Q: Which surface of the target, a bacterial TIGR04076 family protein, does this 70-residue minibinder cover?

The target sequence is: MEVEQIWERFQKHMEYTDEELAVFQSDPLKVKMVTQTPDFVKCRVIAEVVESHGCHAKHRVGDRFVLTAGGQLIEEECPKHMCISAVAEISKVMPAIFERLLNNSDPNFERVDVVQCPDVGLDKGGWGQILMKVYVERSA

The starting binder is: NENELVSKRYIELIYILFHPFFQHIMSAGDKDKLAKLEKVYDRFQDLVDKGILTNKDGEEILDEMDEIMQ

Co-folded model of the target and the binder:
């Protein structure tokens, strides 16, 4: 079977140089990861606003930030205008979610991560705050 | 021989190849292509789980992946 054609496609779509491809090919952990976690590519990380008070970006309860398991925001499924500070707080929990998925653990069984934006709220001298639940959904 | 089973190495490489395809289609936001790619992935996974993936199947999967990306 012609494996060279598979590598040619991979290099093209990763936009790797020949040197970068050789580095990737030398790492057996890459193969282990993808073969042991086949559901990874089908998972979505959801940060859903569950409380919102005085949010300057107008994020409201029910708004969803939708990401691939690898950490790409899926623009068409996210709020049109995103608070960068809220997104930054979401990114802080992504490593833990990533580890749960890579170990074939139920990412939602033990806990759902709760994340707040960095505005401390009106009662503490800020302007407002949002609170988000971060959890994993699988595609249908 | 097109009816022969593929090697373990061939299967591993197809798993690797799916990652940039998913990355690309998700970044483009094309839900129709995403659904098609997921179906090809599920078929690939099913054939692997059953241990029946042939050289012909592998070529069909690669061709379908290429068609989706066009």
């Amino acid at each position: 079977m012609e494996v060279e054609q598979i590598w040619e496609r991979f290099q093209k779509h990763m936009e790797y140089t020949d040197e970068e491809l050789a580095v990737f090919q030398s790492d057996p952990l890459k193969v282990k990861m993808v073969t042991q976690t086949p559901d990874f590519v089908k998972c979505r990380v959801i940060a859903e606003v569950v409380e919102s008070h005085g949010c300057h970006a107008k994020h409201r309860v029910g708004d969803r930030f939708v990401l691939t398991a690898g950490g790409q925001l899926i623009e068409e499924e996210c709020p049109k205008h995103m608070c960068i500070s809220a997104v930054a707080e979401i990114s802080k929990v992504m490593p833990a979610i990533f580890e749960r998925l890579l170990n074939n653990s139920d990412p939602n069984f033990e806990r759902v991560d709760v994340v707040q934006c960095p505005d401390v709220g009106l009662d503490k001298g800020g302007w407002g705050q949002i609170l988000m639940k971060v959890y994993v959904e699988r595609s249908a | 021989n097109e009816n022969e089973l593929v090697s373990k190495r061939y299967i591993e490489l197809i798993y690797i190849l799916f990652h940039p395809f998913f990355q690309h289609i998700m970044s483009a936001g094309d839900k129709d292509k995403l659904a098609k790619l997921e179906k090809v992935y599920d078929r690939f996974q099913d054939l692997v789980d059953k241990g029946i993936l042939t050289n012909k199947d592998g070529e069909e999967i690669l061709d379908e992946m290429d068609e989706i990306m066009q």

A: It covers a largely hydrophobic, helical surface including target I6, W7, F10, F24, V34 and V41, and reaches the strand and loop around target T68 and Q72. Binder helix 1 makes most of the contacts, while helix 2 meets target K42 and helix 3 meets target R9. All structures and binding outcomes here are computed, not measured.

Q: Should the binder substitutions Y10R and Y41I go into affinity maturation together?

A: No; they are predicted to undermine binding severely. Binder Y10 rests against target M1 and I6, while Y41 lies along target P38, V41 and K42 and hydrogen-bonds to the P38 backbone. The mutant cannot be placed reliably, so its contacts are unknown, and neither substitution can be singled out.

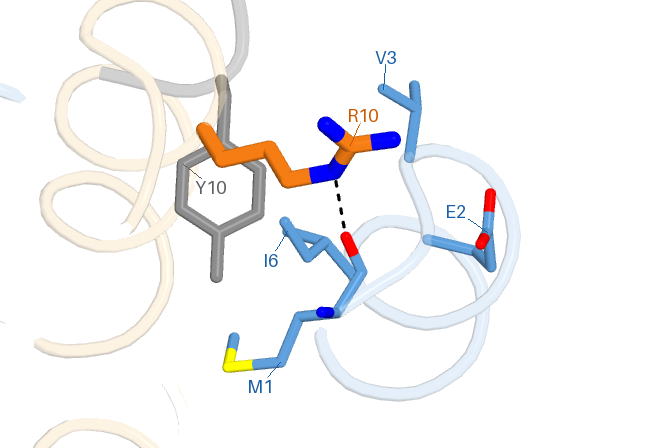
Y10R beside target M1, E2, V3 and I6, with the old side chain gray, the new one orange and target residues blue. The close-ups each come from a single predicted structure, whose polar contacts are dashed; a bond that most other predictions lack is treated as absent in the text.

Q: What does Q23E do to target engagement?

A: Engagement is predicted to strengthen. Binder Q23, in helix 1, offers only a backbone hydrogen bond to target Q72. Glutamate hydrogen-bonds to target T68, Q72 and the G70 backbone, suggesting that this polar site suits a strong acceptor. This mutant becomes the current lead.

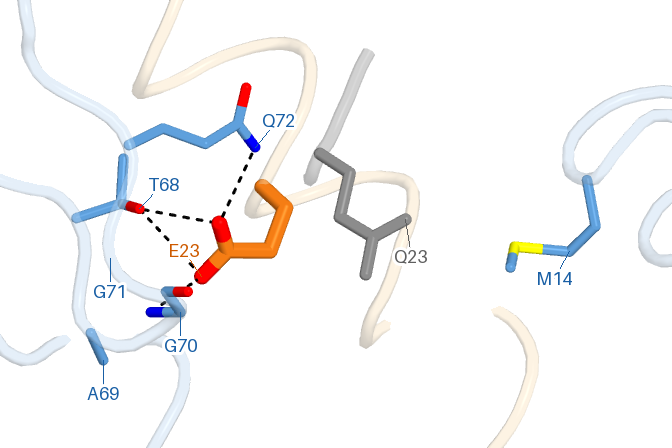
Q23E beside target T68, G70 and Q72.

Q: How does E12Q stack up against the current lead?

A: Behind it in predicted binding. Both side chains sit against target V31 and T35 from helix 1. Losing the negative charge may matter, but the contacts don't explain the decline.

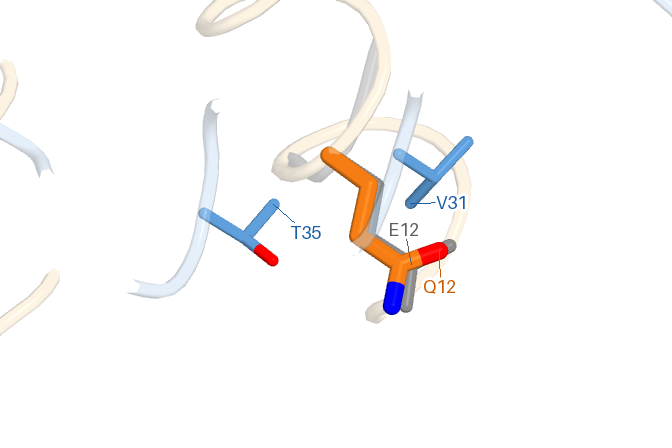
E12Q beside target V31 and T35.

Q: Is Y41F worth taking forward?

A: It is optional; predicted binding is about the same. Phenylalanine loses the hydrogen bond to the target P38 backbone but stays against target P38, V41 and K42, so the ring seems to matter more than the hydroxyl. The current lead keeps tyrosine.

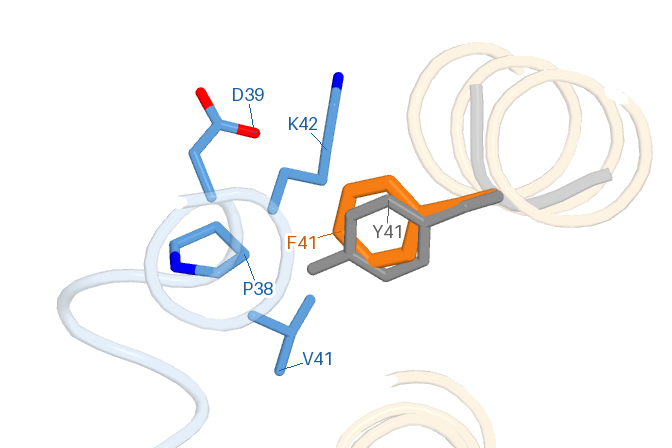
Y41F beside target P38, V41 and K42.

Q: What is the consequence of F22H for engagement?

A: Much weaker engagement is expected. Binder F22, in helix 1, leans on target V41. Histidine keeps that contact and adds a hydrogen bond to its backbone, but binder E23 loses a bond to target Q72. The new bond may be poor compensation for giving up a nonpolar ring.

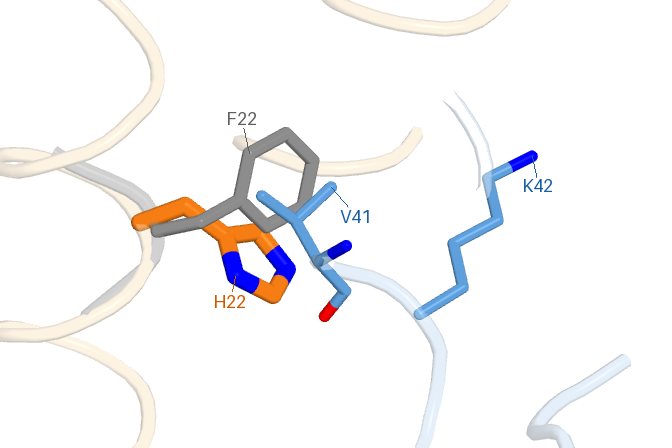
F22H beside target V41 and K42.

Q: Where does I16W stand relative to the current lead?

A: Far behind in modelled binding. Binder I16, midway along helix 1, nestles among target F10, F24, V31 and V34. Tryptophan trades target V31 for K30, and binder M26 loses its packing farther along. The bulky ring may shift how the helix sits.

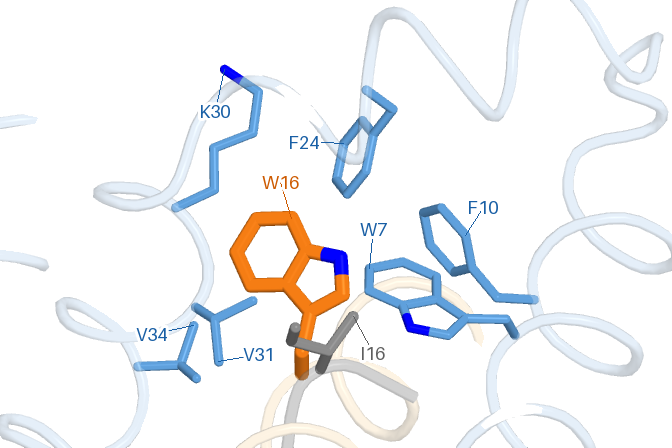
I16W among target F10, F24, K30, V31 and V34.

Q: Does L34H belong in affinity maturation?

A: No; it is predicted to weaken binding. This helix 2 position only grazes the target, at S139 before and R44 afterward. Binder P20 and H24 lose interactions with target H13, so the effect may be indirect.

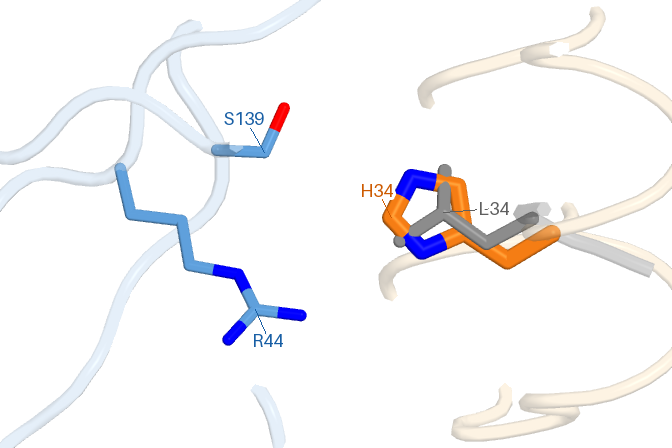
L34H near target R44 and S139.

Q: How do I16L and F21Y together affect engagement?

A: The prediction is stronger engagement. Leucine keeps target F10, F24 and V34 and reaches W7 in place of V31, perhaps fitting the hydrophobic pocket better. Binder position 21 touches target H13 with either ring. The credit can't be divided, and both substitutions join Q23E in the current lead.

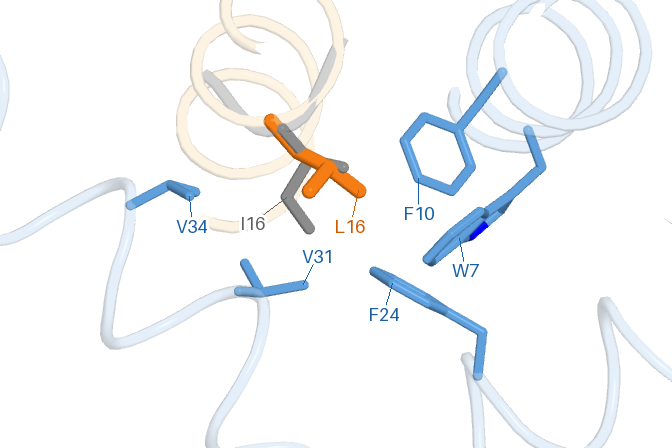
I16L among target W7, F10, F24, V31 and V34.

Q: How does P20A with Y41F compare with that lead?

A: It trails in predicted binding. Binder P20 fits against target F10, H13 and M14, whereas alanine retains only the F10 packing and a backbone hydrogen bond to H13. Binder F41 again lacks the bond to target P38. Since Y41F alone is neutral in the earlier lead, losing proline's ring is the likelier cause.

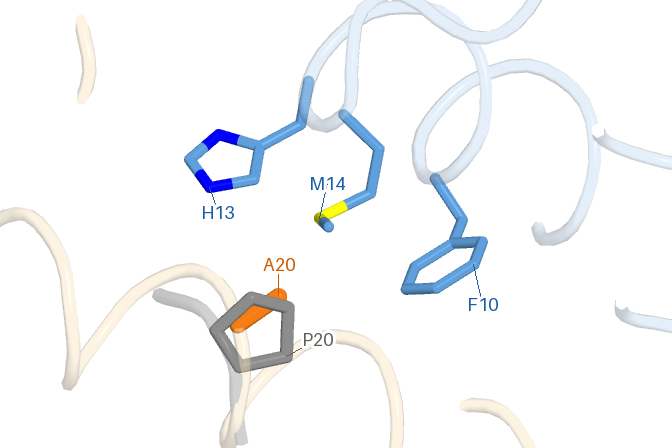
P20A beside target F10, H13 and M14.

Q: Should Y10E and E23Q go forward as a pair?

A: No; computed binding weakens. Binder position 10 exchanges packing against target E2, V3 and I6 for contact with M1, including a hydrogen bond to its backbone. Binder Q23 merely brushes target Q72, giving up glutamate's hydrogen bonds. That reverses a favorable substitution, though Y10E may also contribute.

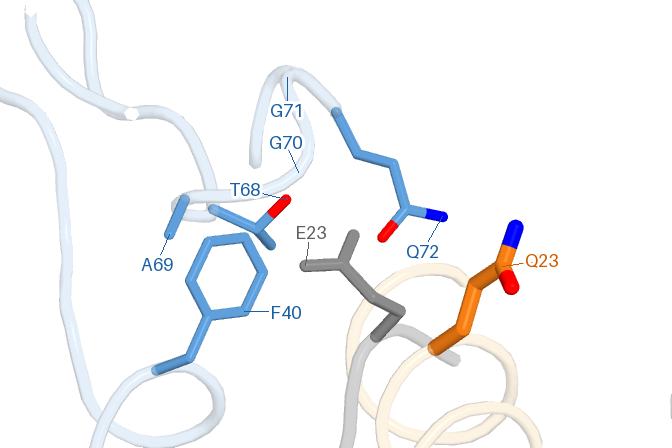
E23Q beside target T68, G70 and Q72.

Q: What happens to engagement with L16Q?

A: It is expected to weaken. Glutamine still reaches target W7, F10 and F24 but loses V34. Placing an amide among these rings probably costs hydrogen bonds to water without replacing them.

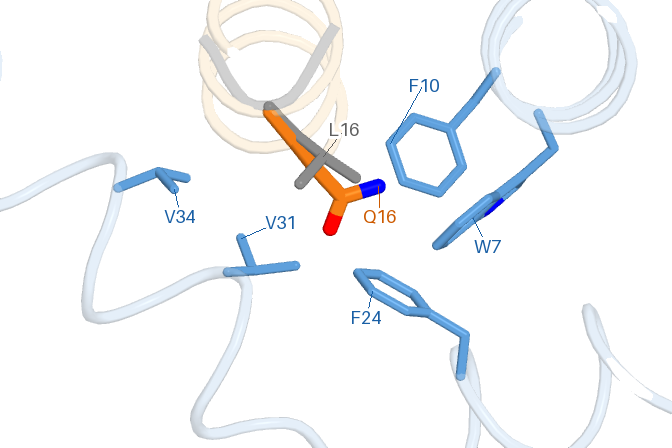
L16Q among target W7, F10, F24 and V34.

Q: How does F18Y measure up to the current lead?

A: It is predicted to fall far behind. Binder F18, in helix 1, has no persistent contact with the target, and the mutant has no dependable bound arrangement. The hydroxyl might disturb the binder's own packing, but the interface offers no explanation.

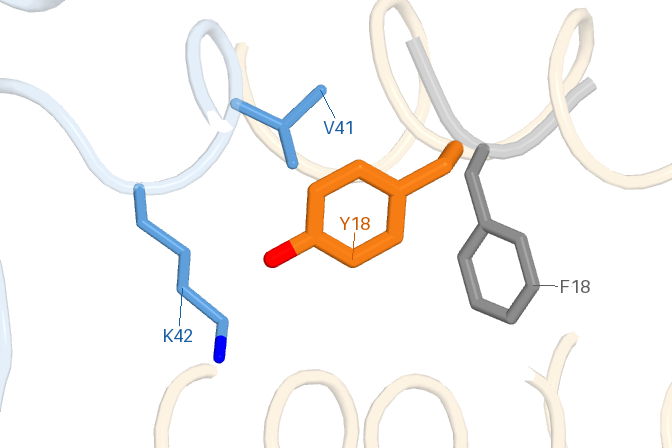
F18Y, laid onto the earlier design's pose, near target V41 and K42.

Q: Should affinity maturation include L17P?

A: No; it is predicted to damage binding badly. Binder L17 covers target I6, R9 and F10, while proline reaches only I6. Proline also lacks a backbone hydrogen-bond donor and may distort helix 1, just a turn from binder P20.

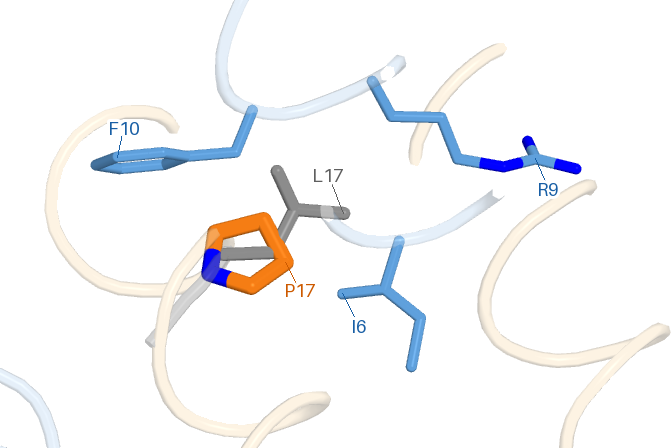
L17P beside target I6, R9 and F10.

Q: What do L13Y and F22Y together mean for engagement?

A: Much weaker engagement, by prediction. Binder position 13, in helix 1, still meets target V3, I6, W7 and V31, and position 22 still meets target V41, so the contacts don't account for it. Either site might resist added bulk and polarity.

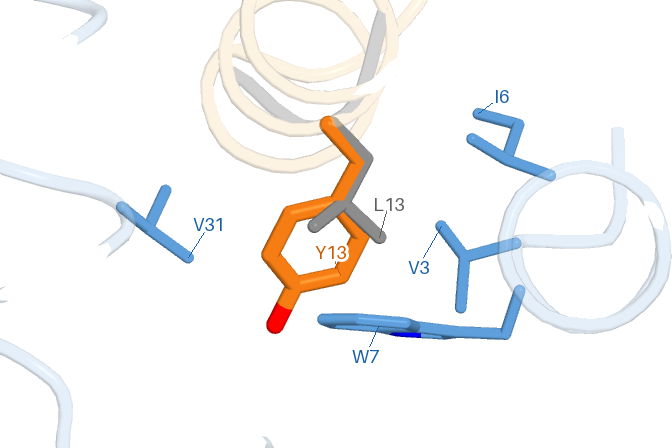
L13Y among target V3, I6, W7 and V31.

Q: How does H19N with Y41V fare against the current lead?

A: It lands far behind in computed binding. Binder H19 lies against target V34, F40 and V41, but asparagine only skims F40. Valine at binder position 41 touches target P38, losing the hydrogen bond there and the packing against target V41 and K42. Shortening both side chains plausibly leaves this patch poorly covered.

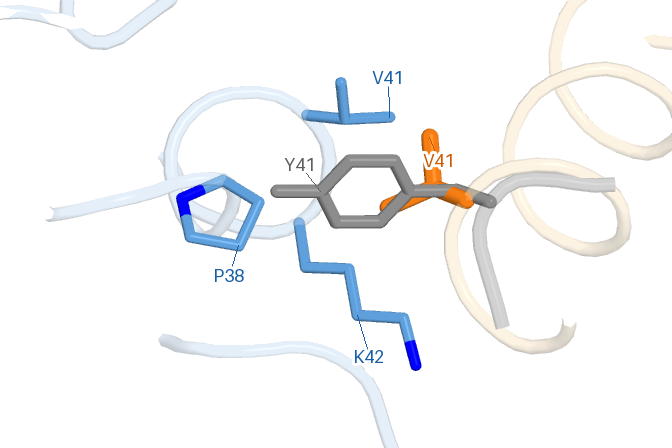
Y41V beside target P38, V41 and K42.

Q: Are R9L and L16Y worth adopting together?

A: No; predicted binding drops sharply. Binder R9, in helix 1, lightly touches target V3, W7 and V31, and leucine settles against V3. Tyrosine at binder position 16 loses target W7 and picks up K30 and V31. The resemblance to I16W suggests crowding, although R9L's share is unknown.

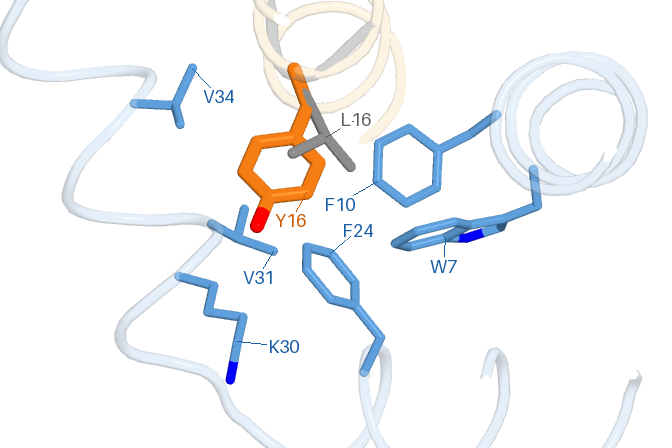
L16Y among target W7, F10, F24, K30, V31 and V34.

Q: What is the effect of combining F22H and Y41F?

A: Engagement is expected to be far weaker. Histidine touches target F40 and T68 as well as V41, while binder F41 loses the target P38 hydrogen bond and K42 contact. Binder E23 also loses its bond to target T68. The single mutants point to F22H as the likelier cause.

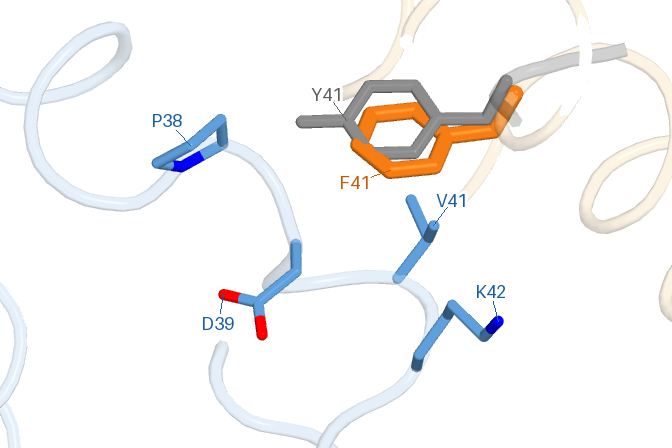
Y41F beside target P38, D39, V41 and K42.

Q: How does E23Q with Y41F stack up?

A: Far behind the current lead in predicted binding. Binder Q23 keeps only a glancing contact with target Q72, and binder F41 stays against target V41 and K42 without bonding to P38. Losing glutamate's network probably hurts, and the tyrosine hydroxyl may matter more once that network is gone.

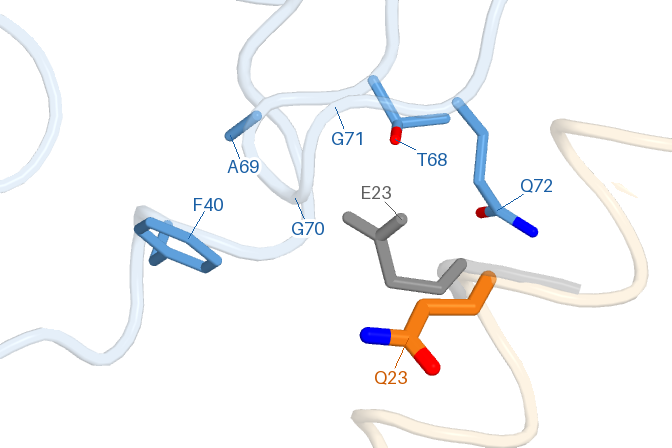
E23Q near target F40, T68, G70 and Q72.

Q: Should M26G go into affinity maturation?

A: It is optional; modelled binding is essentially unchanged. Binder M26, late in helix 1, rests on target T68, while glycine scarcely reaches target T68 and I74. That packing appears dispensable, though the current lead keeps methionine.

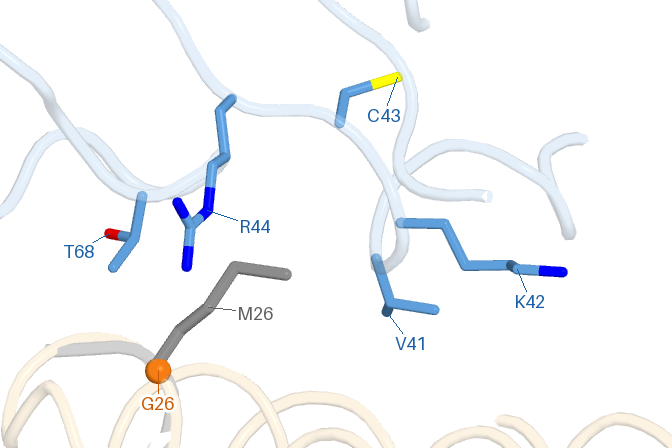
M26G near target K42, R44 and T68.

Q: Which design comes out best overall?

A: The one carrying I16L, F21Y and Q23E. It is predicted to bind far better than the starting binder, with a confidently modelled interface.

Its sequence is: NENELVSKRYIELIYLLFHPYFEHIMSAGDKDKLAKLEKVYDRFQDLVDKGILTNKDGEEILDEMDEIMQ

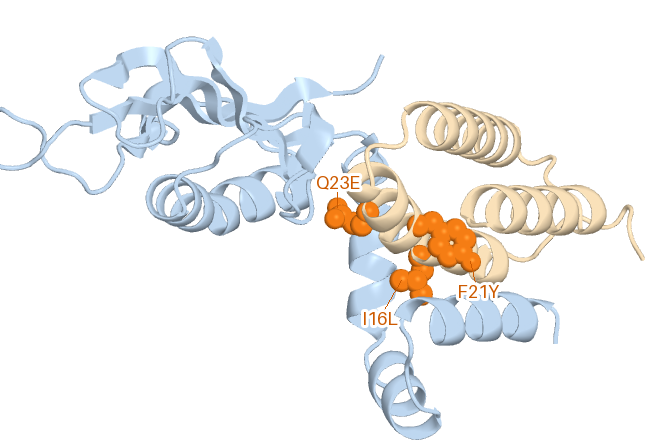
The whole final complex, with the target pale blue, the binder pale orange and the side chains changed by I16L, F21Y and Q23E as orange spheres.

Q: What does this target want from a binder?

A: The predictions favor a helix that lays medium-sized aliphatic side chains, binder L13, L16 and L17, across target I6, W7, F10, F24 and V34. Farther along, they favor binder P20 against target F10, H13 and M14, a nonpolar ring at binder position 22 against target V41, and glutamate at binder position 23 to accept hydrogen bonds from target T68, G70 and Q72.

Rings at binder positions 10, 19, 21 and 41 cover the surrounding surface, though the evidence for them comes mostly from paired substitutions. Binder position 12 does better with glutamate than glutamine. Binder D42 forms a modelled salt bridge with target K42, as do binder D63 and D66 with target R9, but no mutant tests these.

The predictions argue against large aromatic or polar side chains at binder position 16, proline at 17, tyrosine at 18, histidine at 22 or 34, and glutamine at 23. They tolerate losing the binder's M26 side chain or its Y41 hydroxyl, each taken alone.